# Designing a minibinder for a Mucilaginibacter LTXXQ motif protein

The target is an LTXXQ motif family protein from Mucilaginibacter, or possibly one domain of it.

Target sequence: MKKLIILCGFISIMNVACAQQMQKTPNQRAEHKTLLLQKQLSLNKEQARKVKVIMLEQAVRIDSLKANRQAEKRNRRLTKRQIIAQTDGRMEKILSADQEATYLKWKELKKAKHSRNGKQAD

Starting binder sequence: VDKEDAEVNVELYIDDAQDLMEDDPDDPDVQAEVDDAAEFIERFARENGVVEVAEEFLRRYRRWRRRVRRQ

Every structure and binding outcome described here comes from computer prediction rather than measurement.

## Nonpolar contacts and the connecting loop

Round 1 makes the mutation Leu12Met in the binder's first helix, and it is expected to hurt binding. In the starting design, which serves as the baseline, Leu12 rests against the target's Lys33, Leu36 and Trp106. With methionine, the binder has no reliably predicted position on the target. Methionine is also nonpolar, but it is longer and more flexible, so the site may depend on the particular shape of leucine.

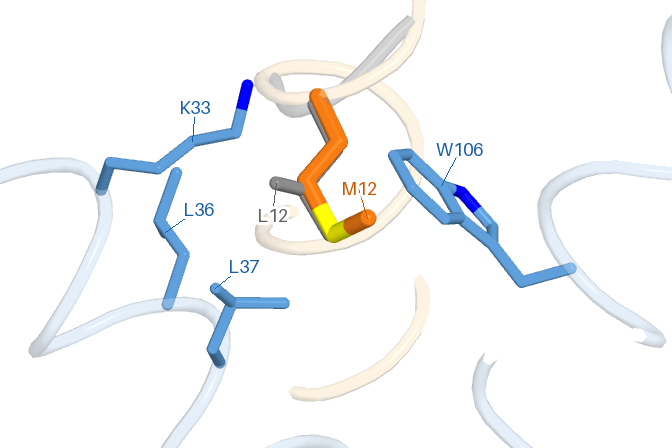
Leu12Met, laid onto the baseline pose beside target Lys33, Leu36, Leu37 and Trp106, with the old side chain in gray, the new one in orange and target residues in blue. Each close-up shows one of several predicted models, with close polar atoms joined by dashes; only those that persist from model to model count as bonds in the text.

In round 2, Phe40Leu in the second helix is expected to make little difference. Phe40 lies against the target's Lys113, and the smaller leucine keeps that contact. An aromatic ring appears unnecessary here, but leucine offers no advantage, so the baseline retains phenylalanine.

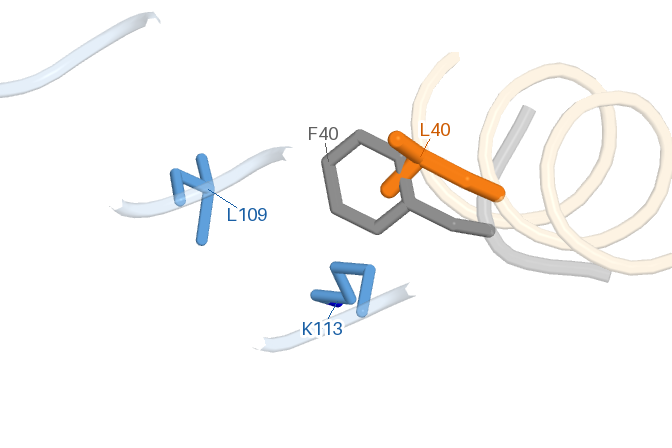
Phe40Leu with target Leu109 and Lys113.

Asp27Ile, in round 3, is expected to hurt. Asp27 sits in the loop between the binder's first two helices and forms a salt bridge with the target's Arg77. Isoleucine cannot pair with that positive charge, and the variant's placement becomes uncertain. The lost pairing is a plausible cause, although a bulky, branched residue might also disturb the loop.

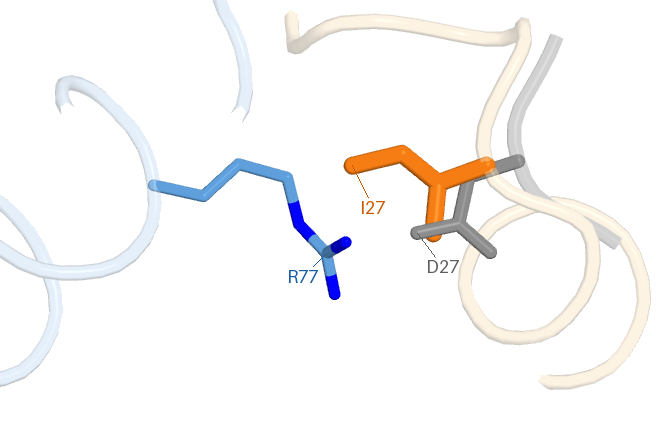
Asp27Ile, laid onto the baseline pose beside target Arg77.

Round 4 returns to the second helix with Phe40Glu, and predicted binding stays about the same. Glutamate gives up the contact with target Lys113 and finds no lasting partner, despite its complementary charge. Elsewhere, the binder's Tyr13 comes to rest on target Leu109. Since both leucine and glutamate are tolerated, position 40 seems to contribute little in this baseline, which remains unchanged.

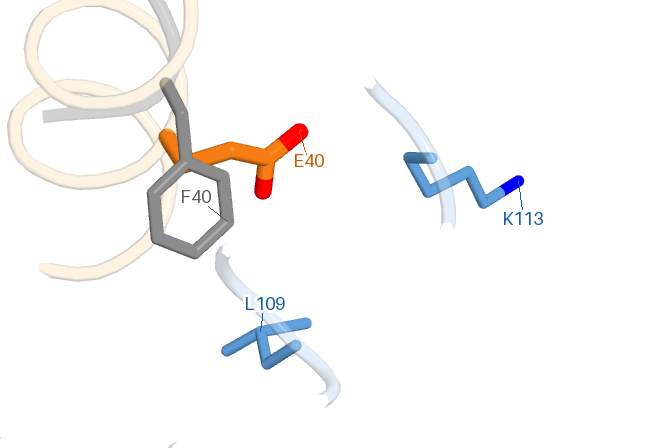
Phe40Glu with target Leu109 and Lys113.

## Acidic side chains on the helices

The mutation in round 5, Asp19Leu, is expected to hurt. From the first helix, Asp19 forms salt bridges with the target's Lys66 and Lys80. Leucine puts a hydrocarbon where those lysines had a negative partner, and the prediction no longer settles on a bound arrangement. This part of the target probably calls for an acidic side chain.

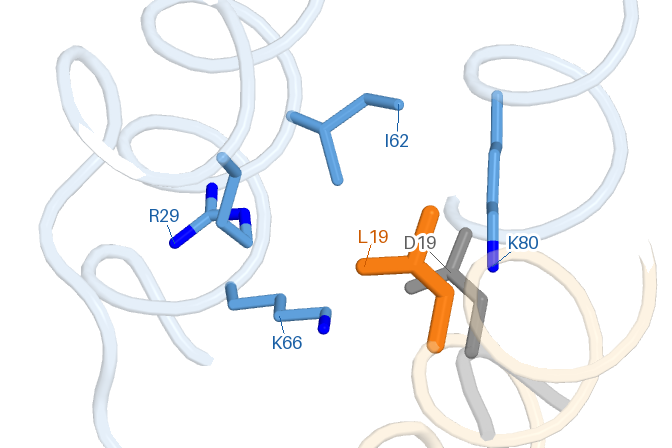
Asp19Leu with target Arg29, Ile62, Lys66 and Lys80.

Round 6 tries Glu33Leu in the binder's second helix, which is also expected to hurt. Glu33 has no persistent contact with the target, yet the leucine variant cannot be placed with confidence. The contacts do not explain this result. One possibility is that the glutamate contributes a longer-range attraction to the lysine- and arginine-rich target.

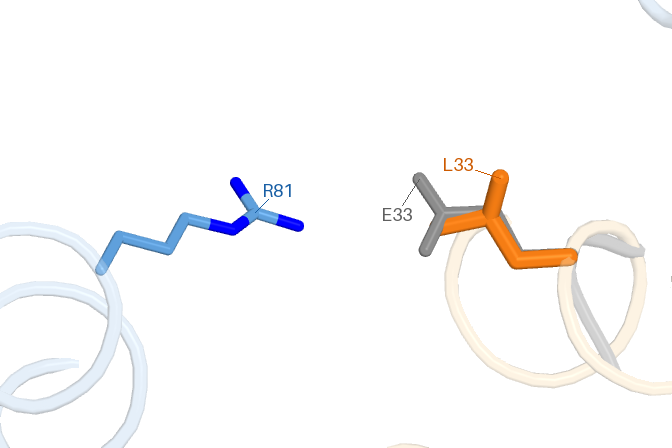
Glu33Leu, laid onto the baseline pose beside target Arg81.

## The Leu36 patch and the second helix

Leu12Ile, in round 7, is expected to hurt binding. Leucine's contacts with target Lys33, Leu36 and Trp106 give way to an uncertain binding mode. Isoleucine has the same volume as leucine, but it branches closer to the backbone and is less favorable in a helix. Together with the methionine result, this suggests that being nonpolar and roughly the right size is not enough at position 12.

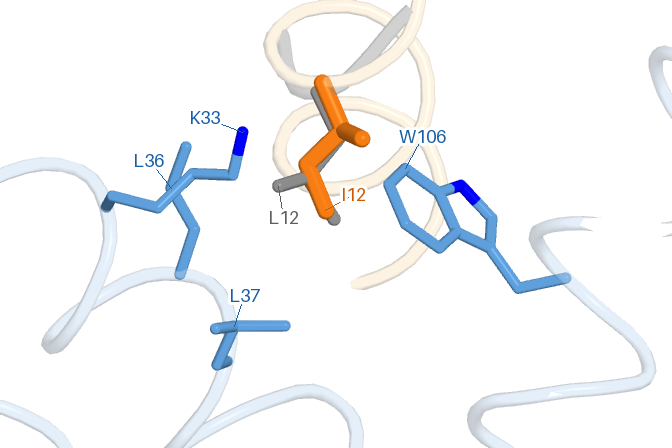
Leu12Ile, laid onto the baseline pose beside target Lys33, Leu36, Leu37 and Trp106.

Round 8 moves one helical turn away with Val8Tyr, and the change is expected to hurt. The binder's Val8 nestles against target Leu36 and Lys39, making a compact contact next to that of Leu12. No dependable complex emerges with tyrosine. Its large ring may need more room than is available between the binder's helix and the target.

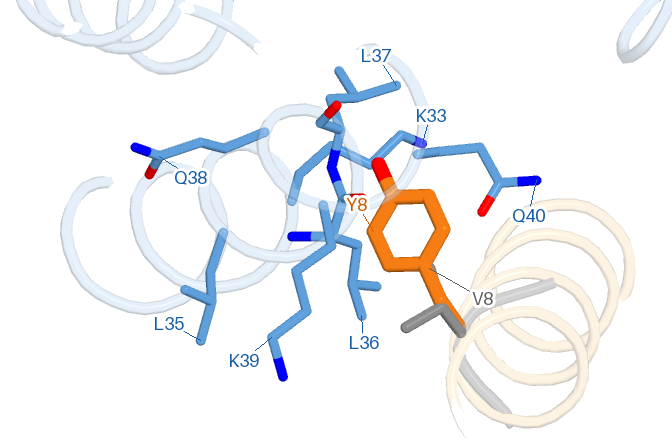
Val8Tyr, laid onto the baseline pose beside target Lys33 and the stretch from Leu35 to Gln40.

Little change in binding is expected from Glu39Lys, the mutation in round 9. Neither side chain at this second-helix position holds a contact with the target. Elsewhere, the binder's Val8 picks up target Gln40 and its Asp16 settles against target Lys110, while its Phe40 leaves target Lys113. These adjustments bring no clear net benefit, and the mutation is not kept.

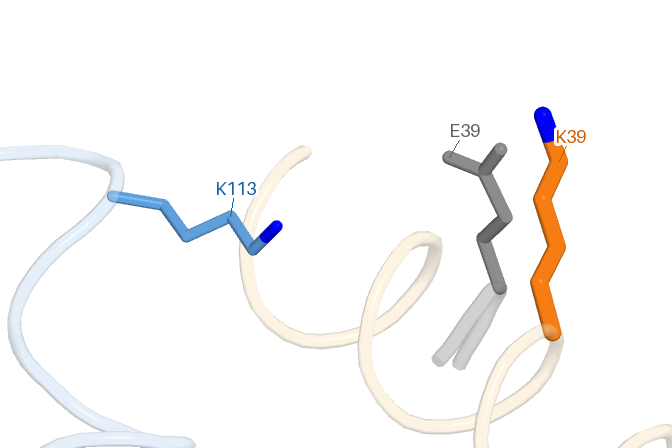
Glu39Lys with target Lys113.

In round 10, Val8Ser is expected to hurt. Serine is small and polar, lacking the methyl groups that valine presents to target Leu36 and Lys39, and the binder's position again becomes doubtful. With both a larger and a smaller replacement disfavored, the likely requirement is a compact nonpolar side chain that fills the space without crowding it.

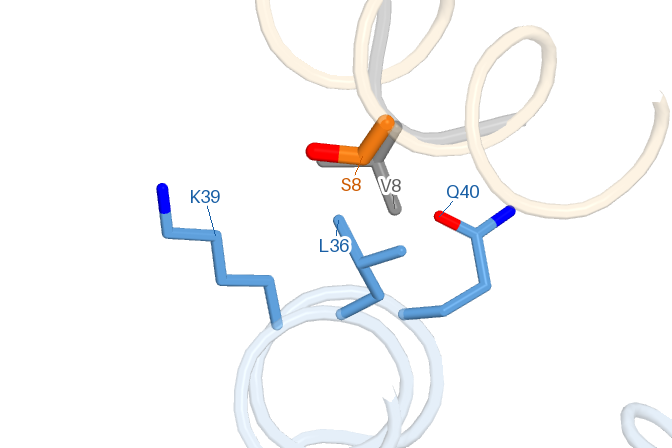
Val8Ser, laid onto the baseline pose beside target Leu36, Lys39 and Gln40.

Glu39Arg, in round 11, leaves expected binding essentially unchanged. Arginine, like the glutamate it replaces, finds no regular partner on the target, although the binder's Val8 gains a contact with target Gln40 and its Asp27 gains one with target Lys73. Position 39 thus accepts either charge, presumably because it does not engage the target directly. The starting design is still the baseline.

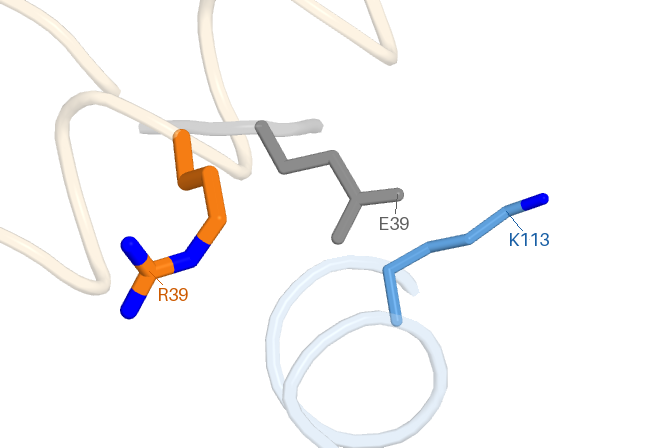
Glu39Arg with target Lys113.

## The lysine-facing stretch of the first helix

Round 12 reverses a charge with Asp16Lys, which is expected to hurt. The binder's Asp16 forms salt bridges with the target's Lys33 and Lys110. With lysine in its place, no convincing bound pose is found, probably because attraction has turned into repulsion. The contrast with position 39 suggests that the cost of reversing a charge depends on how directly it faces the target.

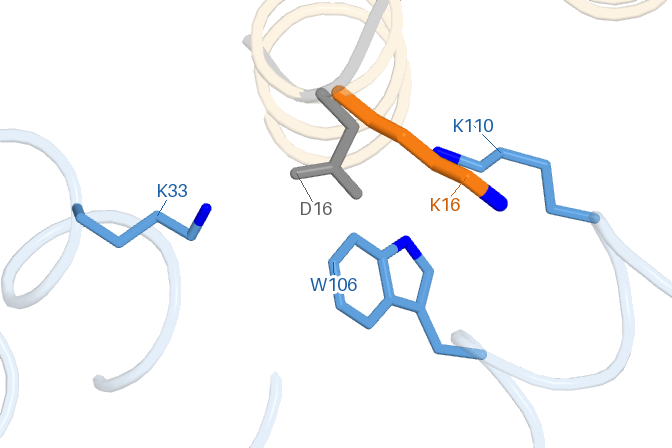
Asp16Lys, laid onto the baseline pose beside target Lys33, Trp106 and Lys110.

Asp19Glu, in round 13, is expected to help, and it becomes part of the baseline. Where aspartate formed salt bridges with target Lys66 and Lys80, glutamate only grazes Arg29 and Lys66, so the local contacts do not account for the gain. The binder shifts on the target, however, bringing its Val8 against target Gln40 and its Asn9 against target Trp106. Unlike leucine in round 5, glutamate keeps the negative charge. Its extra methylene and greater preference for helices may let the first helix sit more favorably.

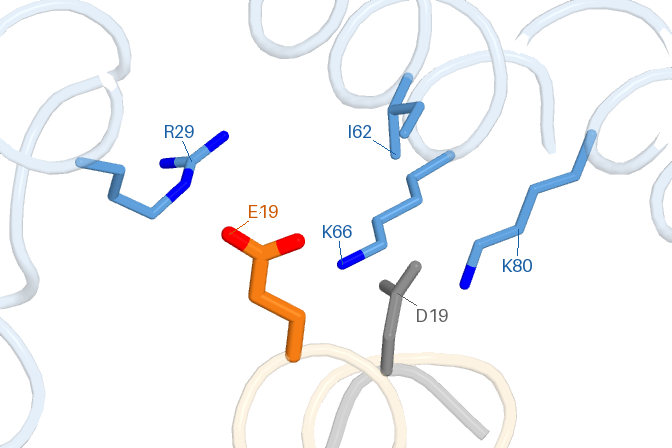
Asp19Glu with target Arg29, Ile62, Lys66 and Lys80.

Round 14 applies the same lengthening nearby, and Asp16Glu is expected to hurt. In the new baseline, Asp16 pairs with target Lys33, whereas glutamate pairs with target Lys110 instead. The binder moves, and its Asn9 loses the contact with target Trp106. Because the charge is preserved, side-chain length is the likely issue: the shorter acid seems to suit the pairing with Lys33 and the pose that goes with it.

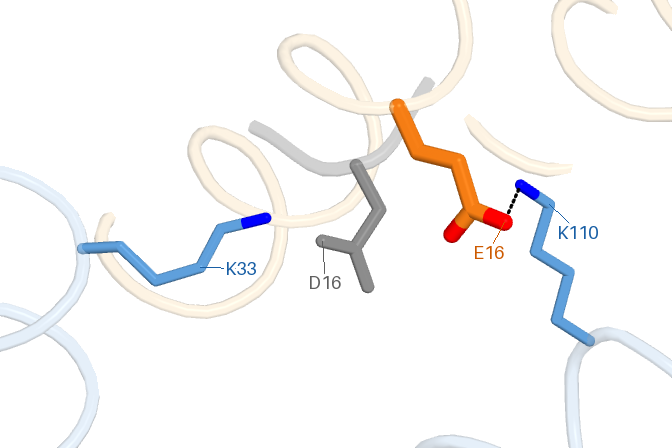
Asp16Glu with target Lys33 and Lys110.

In round 15, Asp16Asn is expected to hurt badly. Asparagine is close to aspartate in size and shape, but its neutral amide cannot form the salt bridge with target Lys33, and the binder loses its well-defined placement. Taken together, the lysine, glutamate and asparagine variants suggest that position 16 needs both a negative charge and a short reach. Asp16 stays in the baseline.

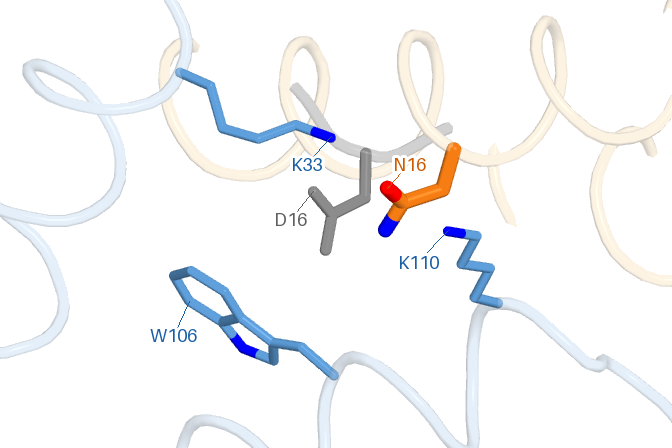
Asp16Asn, laid onto the baseline pose beside target Lys33, Trp106 and Lys110.

## The amino-terminal end of the first helix

Round 16 introduces Asp5Met, which is expected to help greatly and is carried forward. Asp5 makes no sustained contact with the target, while methionine lies against the target's Gln40. Farther along the helix, the binder's Leu12 comes against target Lys33, and its Glu19 now forms salt bridges with target Lys66 and Lys80. The long, flexible methionine plausibly extends the nonpolar strip of Val8 and Leu12 by another turn, steadying the helix so that distant charges line up. With only one replacement tried, the benefit of adding methionine cannot be separated from that of removing aspartate.

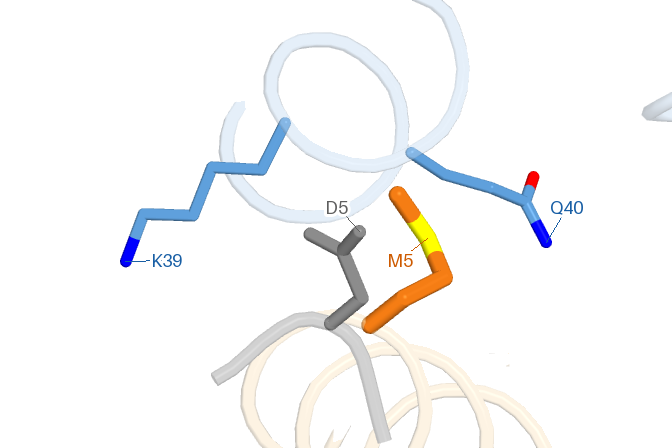
Asp5Met with target Lys39 and Gln40.

## The assembled interface

The best design overall combines Asp19Glu and Asp5Met. It is predicted to bind far better than the starting design, and its interface is modelled with confidence.

Final binder sequence: VDKEMAEVNVELYIDDAQELMEDDPDDPDVQAEVDDAAEFIERFARENGVVEVAEEFLRRYRRWRRRVRRQ

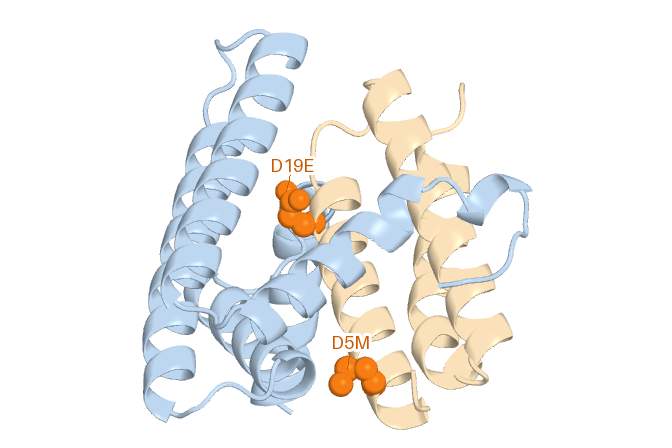
The whole final complex, with the target in pale blue, the binder in pale orange and the side chains that differ from the start as orange spheres.

The predictions favor a binder whose first helix presents a nonpolar strip followed by an acidic one. Methionine at position 5 lies on target Gln40, and a compact valine at position 8 meets Lys39 and Gln40. Leucine at position 12 fits among target Lys33, Leu36, Leu37, Gln40 and Trp106. Alongside them, the binder's Asn9 hydrogen-bonds to target Gln40 and its Tyr13 to the backbone of target Trp106, though neither was varied.

In the acidic strip, the preferred length depends on the site. Position 16 favors a short aspartate, which joins the binder's Asp15 in pairing with target Lys33, while position 19 favors a longer glutamate facing target Lys66 and Lys80. The acidic surface continues through the loop into the second helix. There the binder's Asp23 pairs with target Lys80, Asp24 with Lys73 and Arg76, and Asp29 with Arg77, while Asp27 rests against Lys73. The binder's Phe40 and Phe44 cover target Leu109, although position 40, like position 39, tolerates the substitutions tried in the starting design.

The predictions argue against a bulky ring or a small polar group at position 8, and against even close relatives of leucine at position 12. They also disfavor neutralizing, reversing or lengthening the acid at position 16, and exchanging the acids at binder positions 19, 27 and 33 for nonpolar side chains.